Target, a DUF4873 domain-containing protein from Yinghuangia seranimata: MENYAGTATILAGGTSYPCTAELVAAEFGAGGTAEWGGRLSVEDPDTAWAVTDAADPHVRLDGGEGPFTVAEVEGDTVLRIVGAGPVPWRT

Starting binder, a nanobody: QVQLVESGGGLVQAGGSLRLSCAASGFAFKFYNMYWYRQAPGKEREWVAAIFARDGSTEYADSVKGRFTISRDNAKNTVYLQMNSLKPEDTAVYYCYVFDGGEYWGQGTQVTVSA

This is the structural model for those sequences.
């Protein structure tokens, strides 16, 4: 599996929020299609809620950007996410 | 704690059918894509089918396309594999799989297709 760990930016509701990303990509199927997802850690619970409430959040990394869904919130400030589309750190 | 439990395997004659179930717990099932894999003796584990959470779309390995159908029931946290027109080549342990940033596998259920 391939990893991304580092600083990142969440784009949600027209606002940018700093975060720390711990993301993993894994391949499935015959076509080299990848899933990506993991944890985005935000500064405070209000930020976590704002991102969870946003309609089409994206995470911007050094090298790319991708949309995601928030599946769960851990400890008020950690978002468990499921990414969509191409793996954003592979551009 | 993520847990995946497969059931429904058994012995069946070629041309027969089986329906596998995978009961999931410990995660927000409805947000995650679900997968079936299988492993025959002496072979590597191979992907069989996927069902995607965003739109409910499905994909299949060429070897099972038209014979197998993956489906899910989000209310029951369960994914299914309907296997029709079974062949001896389908004999394998079948595994349910989810990726949530980590990989999780069920314990598997044996399917044996006799000639």
């Amino acid at each position: 599996m391939e990893n991304y760990a580092g600083t990142a930016t969440i784009l949600a509701g027209g606002t940018s929020y700093p975060c720390t990303a711990e993301l993993v990509a894994a391949e499935f199927g015959a076509g080299g299609t990848a899933e990506w997802g993991g944890r985005l850690s935000v500064e405070d619970p209000d930020t976590a809620w704002a991102v969870t409430d946003a309609a089409d959040p994206h995470v911007r990394l050094d090298g790319g950007e991708g949309p995601f869904t928030v599946a769960e919130v851990e400890g008020d400030t950690v978002l468990r996410i499921v990414g969509a589309g191409p793996v954003p750190w592979r551009t | 704690q993520v847990q995946l439990v497969e059931s429904g395997g058994g012995l069946v004659q070629a041309g027969g059918s089986l329906r596998l179930s995978c009961a999931a717990s410990g995660f927000a099932f409805k947000f995650y894509n679900m997968y079936w894999y299988r492993q025959a003796p002496g072979k590597e584990r191979e992907w069989v089918a996927a069902i995607f959470a965003r739109d409910g779309s499905t994909e299949y390995a060429d070897s099972v396309k038209g014979r197998f159908t993956i489906s899910r029931d989000n209310a029951k946290n369960t994914v299914y594999l309907q296997m029709n027109s079974l062949k001896p080549e389908d004999t394998a342990v079948y595994y349910c799989y989810v990726f949530d940033g980590g990989e999780y596998w069920g314990q598997g259920t044996q399917v044996t297709v006799s000639a």

The site is mostly strand surface. The binder's CDR1 lies against target Thr69, Ala71, Glu72 and Val82 and reaches Glu35 and Phe28, CDR2 meets Phe28, Thr69 and Ala84, and CDR3 runs past Val24 and Arg80. Numbering is sequential along each chain rather than by an antibody scheme, and substitutions are always in the binder. All structures and binding effects here come from prediction, not from laboratory measurement.

## Trial 1: position 100

Q: What does D100N do in CDR3?

A: It is predicted to be neutral. Binder Asp100 forms a salt bridge and a backbone hydrogen bond with target Arg80. Asn100 keeps a hydrogen bond, suggesting that the charge is dispensable here. Binder Ala28 also stops packing against target Glu72. The starting sequence remains the working design.

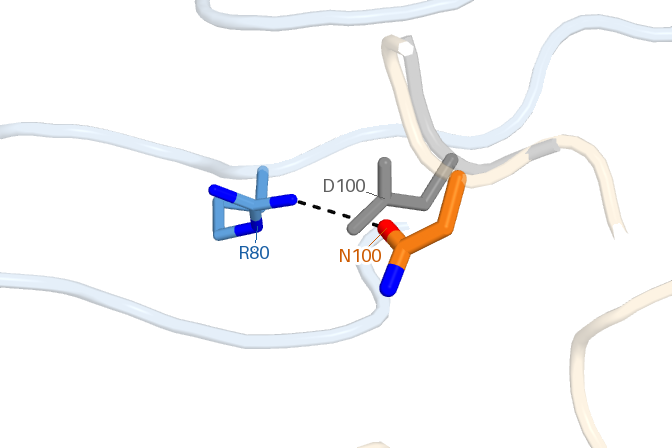
D100N beside target Arg80, with the old side chain gray, the new one orange and target residues blue. Throughout, dashed lines are the polar contacts of just the one model drawn; some don't hold up in repeat predictions, and the text doesn't count them.

## Trial 2: position 32

Q: How does Y32W fare in CDR1?

A: It is predicted to be strongly deleterious and is dropped. Binder Tyr32 rests on target Ala71 and Val82, whereas the tryptophan variant cannot be placed reliably. The larger ring may not fit this patch.

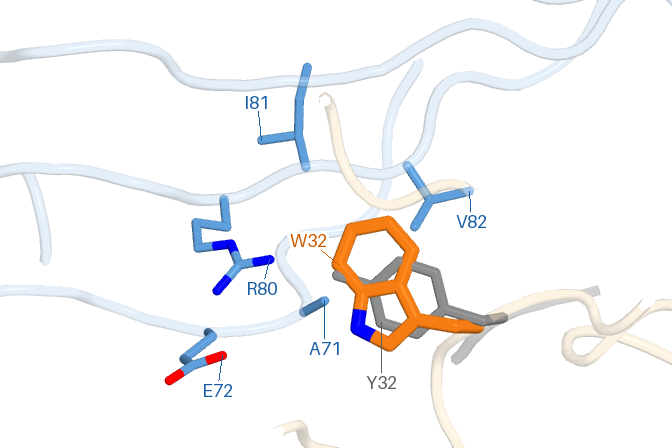
Y32W with target Ala71, Glu72, Arg80 and Val82.

## Trial 3: positions 27, 31 and 100

Q: What follows from combining F27E, F31L and D100E?

A: A much weaker binder is expected, so none is kept. In the working design, Phe27 grazes target Glu72, Phe31 covers Thr69 and Ala71, and Asp100 pairs with Arg80. The variant has no dependable pose. Repulsion from Glu72 or loss of the Phe31 ring could contribute, but the effects cannot be separated.

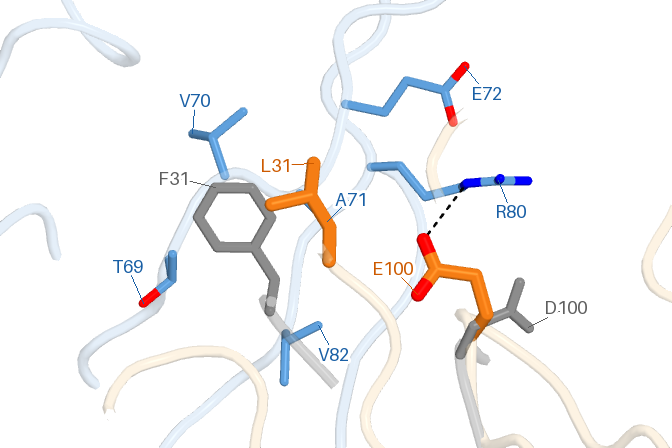
D100E and F31L with target Thr69, Ala71, Glu72 and Arg80.

## Trial 4: position 54

Q: What is the effect of R54L in CDR2?

A: The substitution is predicted to be deleterious and is set aside. Binder Arg54 hydrogen-bonds to target Thr69 and lies against Ala84, while Leu54 makes no consistent contact. Leucine has no polar tip and probably lacks the reach.

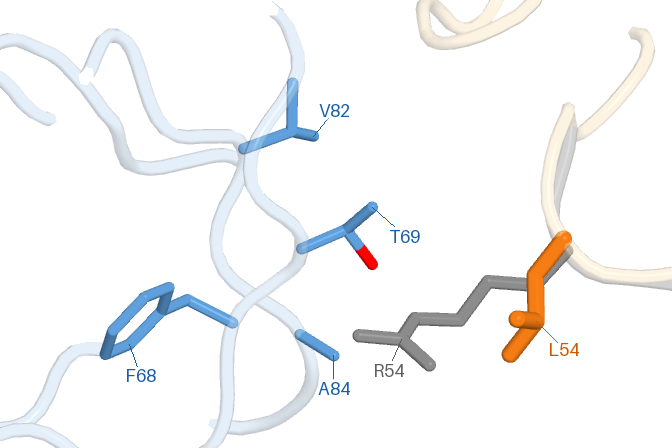
R54L with target Phe68, Thr69, Val82 and Ala84.

## Trial 5: positions 31 and 101

Q: How do F31W and G101K perform together?

A: The pair is predicted to be highly deleterious and is discarded. Binder Phe31 sits on target Thr69 and Ala71, and Gly101 in CDR3 skims Val24, Gly37 and Gly38. The variant's placement is uncertain. Tryptophan might crowd its patch, or lysine might be repelled by the nearby target Arg39 and Arg80.

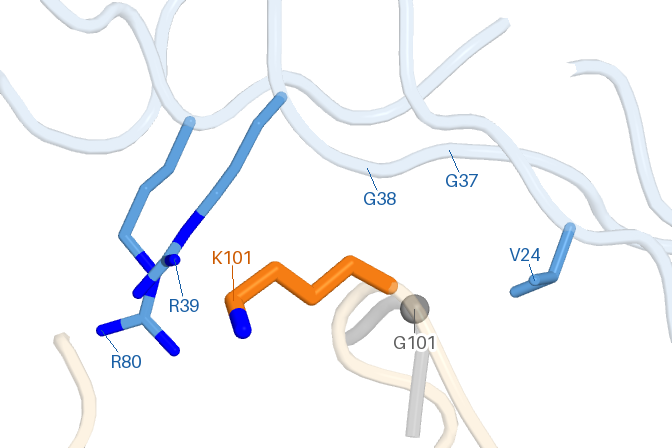
G101K with target Val24, Gly38, Arg39 and Arg80.

## Trial 6: positions 28 and 33

Q: What happens with A28K and N33H in CDR1?

A: This variant is expected to be a far weaker binder and is not kept. Binder Ala28 packs against target Glu72 with a backbone hydrogen bond, and Asn33 hydrogen-bonds to Glu35. Both replacements are bulkier, and no convincing pose emerges to show whether either is tolerated.

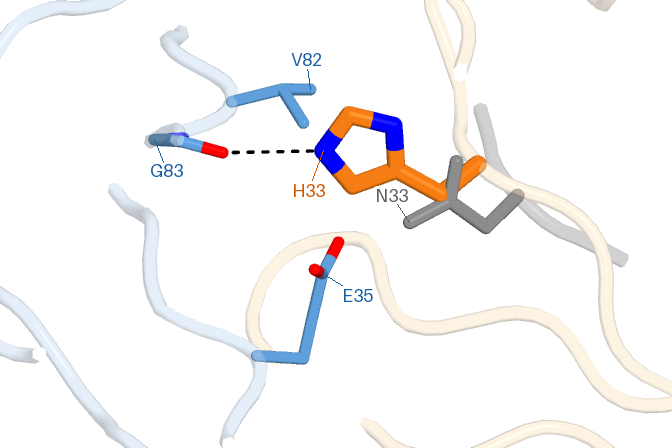
N33H with target Glu35, Val82 and Gly83.

## Trial 7: position 28

Q: What does A28L do on its own?

A: It is predicted to be deleterious, so Ala28 stays. Where the alanine tucks against target Glu72, leucine leaves the complex poorly defined. A backbone hydrogen bond needs no particular side chain, so added bulk is a plausible cause.

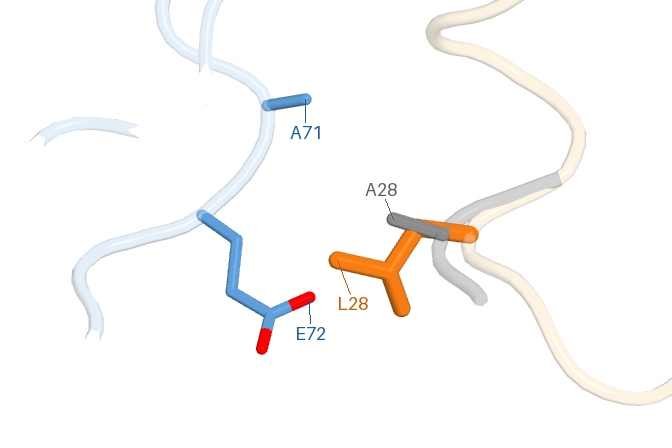
A28L with target Ala71 and Glu72.

## Trial 8: positions 28 and 32

Q: How does A28T fare alongside Y32L?

A: A weaker binder is expected, and both are dropped. The original residues meet target Glu72 and the Ala71 and Val82 patch, respectively, but the variant has no trustworthy pose. Threonine adds a branch and leucine removes a flat ring, and either could disturb the fit of CDR1.

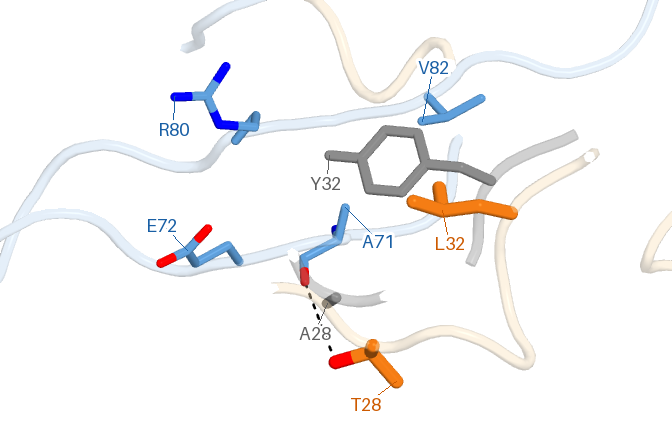
Y32L and A28T with target Ala71, Glu72, Arg80 and Val82.

## Trial 9: position 97

Q: What comes of Y97M at the base of CDR3?

A: It is predicted to be beneficial and joins the working design. Binder Tyr97 only brushes target Ala26, whereas Met97 packs against Phe28, perhaps because a flexible hydrophobic chain can mold itself to that ring.

Other contacts shift too. Binder Glu103 reaches Phe28, Trp47 meets Ala30, and Tyr37 hydrogen-bonds to the Gly29 backbone. Binder Ala28 loses its contacts with Glu72, and Asp100 its backbone hydrogen bond to Arg80.

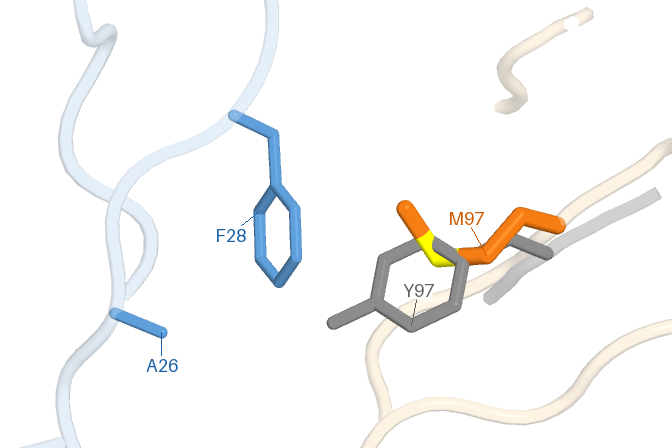
Y97M with target Ala26 and Phe28.

## Trial 10: position 33

Q: How does N33E affect the working design?

A: The effect is predicted to be severely deleterious, and Asn33 is retained. Its neutral amide hydrogen-bonds to target Glu35, while the glutamate variant finds no reliable pose. A longer, negative side chain facing another carboxylate is the likely problem.

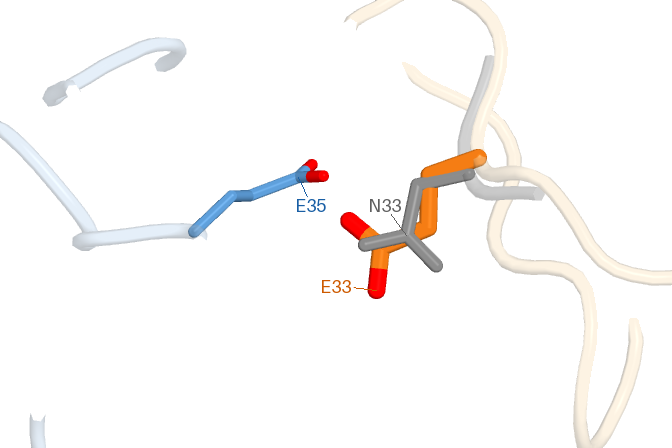
N33E with target Glu35.

## Trial 11: positions 35, 100 and 101

Q: What results from Y35H, D100N and G101E together?

A: A much stronger binder is expected, and all three enter the working design. Binder Gly101 hardly reaches target Val24, but Glu101 packs against Val24, Gly38 and Arg39 and forms salt bridges with Arg39 and Arg80. Asn100 replaces the aspartate's salt bridge to Arg80 with a hydrogen bond. His35, like the tyrosine, lies on Phe28 and hydrogen-bonds to Glu35, though it no longer packs against the latter. Binder Tyr37 loses its bond to Gly29.

An acid placed by both arginines is an attractive explanation, especially as D100N alone is neutral in trial 1, but Glu101 is never tested by itself.

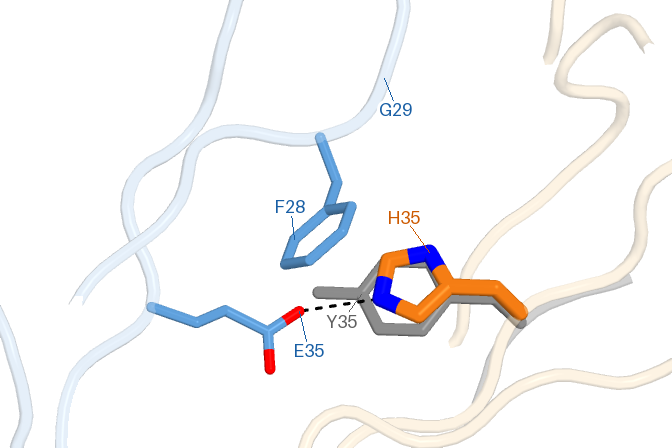
Y35H with target Phe28, Gly29 and Glu35.

## Trial 12: position 33

Q: What about N33D?

A: It is predicted to be strongly deleterious and is not adopted. Binder Asp33 still packs against target Glu35, but like charges now sit close together in place of the hydrogen bond. Binder Trp47 also loses Ala30. Since aspartate is nearly the size of asparagine, charge probably explains the result, consistent with N33E.

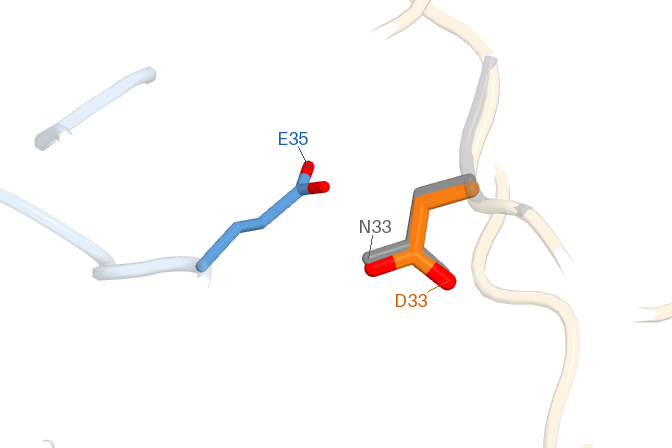
N33D with target Glu35.

## Trial 13: positions 32 and 99

Q: How do Y32K and F99H fare as a pair?

A: The result is expected to be a far weaker binder, so the working design stands. Binder Tyr32 covers target Ala71 and Val82, and Phe99 in CDR3 nestles among Met1, Val24, Ala25, Ala26, Phe28 and Glu35. The variant cannot be positioned with confidence. Both substitutions put more polar groups on largely nonpolar surfaces, so either may be responsible.

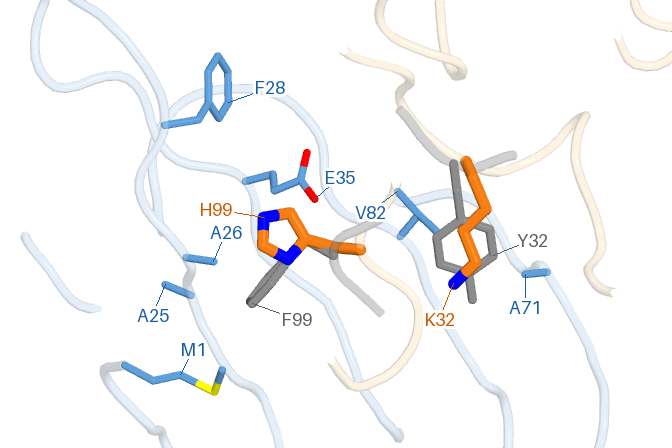
F99H and Y32K with target Met1, Ala26, Phe28, Glu35, Ala71 and Val82.

## Trial 14: positions 100 to 102

Q: What do N100W, E101W and G102F do to CDR3?

A: Together they are predicted to be highly deleterious, and none is carried forward. Binder Trp100 packs against target Arg80, and Trp101 against Arg39 and Arg80, but the earlier hydrogen bond and salt bridges are gone. Phe102 finds no lasting partner, where glycine grazes Met1 and Val24.

Binder Met97 and Phe99 lose Phe28, which meets Trp47 and Phe52 instead. Trp47 leaves Ala30, and Arg54 gains a salt bridge to target Asp56. Aromatic packing seems a poor substitute for polar pairing with these arginines.

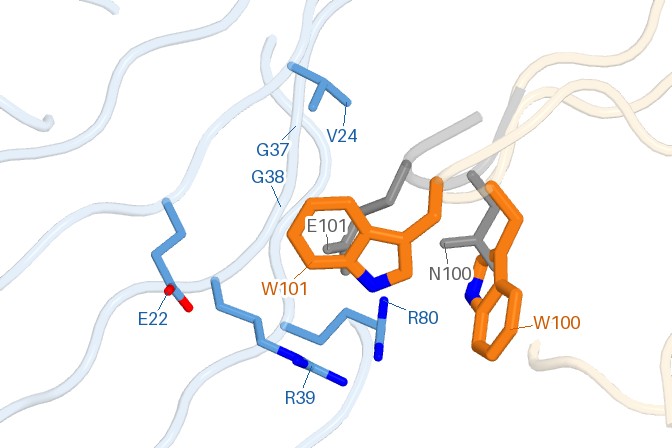
E101W and N100W with target Val24, Gly38, Arg39 and Arg80.

## Trial 15: positions 31, 54 and 102

Q: What is the outcome of F31Y, R54N and G102F?

A: A weaker binder is expected, and the set is dropped. Binder Tyr31 covers target Thr69 and Ala71 as phenylalanine does. Asn54 scarcely reaches Ala84, which arginine packs against, and Phe102 only brushes Met1. Binder Trp47 trades Ala30 for Phe28. Shortening position 54 may matter, as with R54L, though this trial does not isolate it.

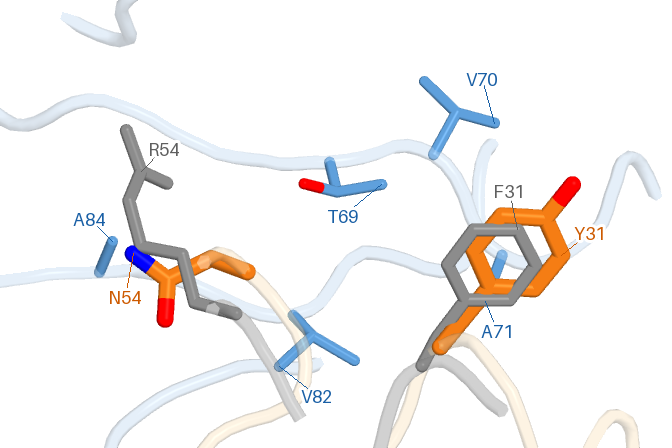
F31Y and R54N with target Thr69, Ala71, Val82 and Ala84.

## Trial 16: positions 52 and 103

Q: How does F52R in CDR2 fare with E103I in CDR3?

A: The combination is predicted to be beneficial, and both are kept. Binder Phe52 packs against target Thr33, which Arg52 only grazes. Ile103 lies against Phe28, as the glutamate does. A hydrophobic side chain may suit that ring better, but the contacts do not clearly explain the gain or assign it to either substitution.

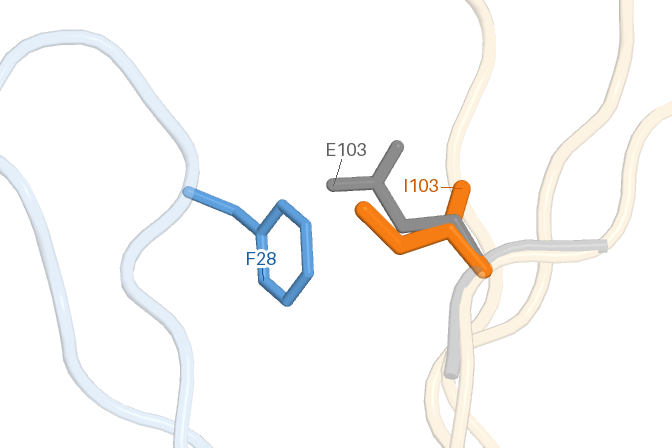
E103I with target Phe28.

## What the target wants

The best design overall carries Y35H, F52R, Y97M, D100N, G101E and E103I. It has a confidently modelled interface and is expected to be a much stronger binder than the start.

Final sequence: QVQLVESGGGLVQAGGSLRLSCAASGFAFKFYNMHWYRQAPGKEREWVAAIRARDGSTEYADSVKGRFTISRDNAKNTVYLQMNSLKPEDTAVYYCMVFNEGIYWGQGTQVTVSA

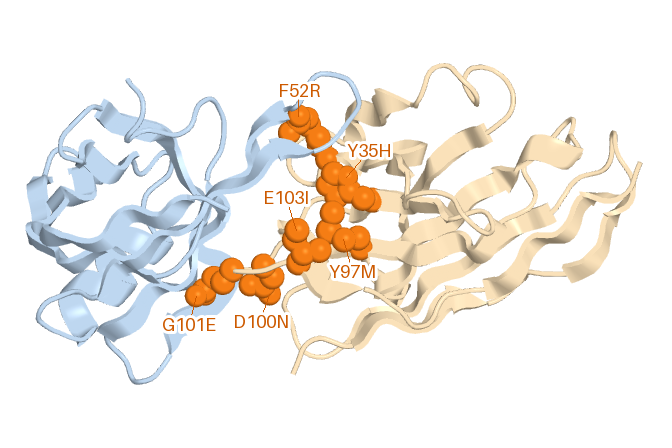
The final complex, with the target pale blue, the binder pale orange and side chains that differ from the start as orange spheres.

The predictions favor nonpolar packing around target Phe28, supplied by binder Met97, Phe99 and Ile103, with His35 alongside. At target Arg39 and Arg80 they favor an acid at binder position 101 beside a small polar residue at 100. Target Glu35 is suited by neutral hydrogen-bond donors, here binder Asn33 and His35.

Along the target strand from Thr69 to Glu72, they favor keeping the binder's small Ala28, aromatic Phe31 and Tyr32, and long, polar Arg54. They argue against acids at binder position 33, extra bulk at 28, tryptophan at 32 and shorter side chains at 54. On the less direct evidence of combined substitutions, also avoid lysine at 101, polar replacements at 32 and 99, and a run of large aromatics at 100 to 102.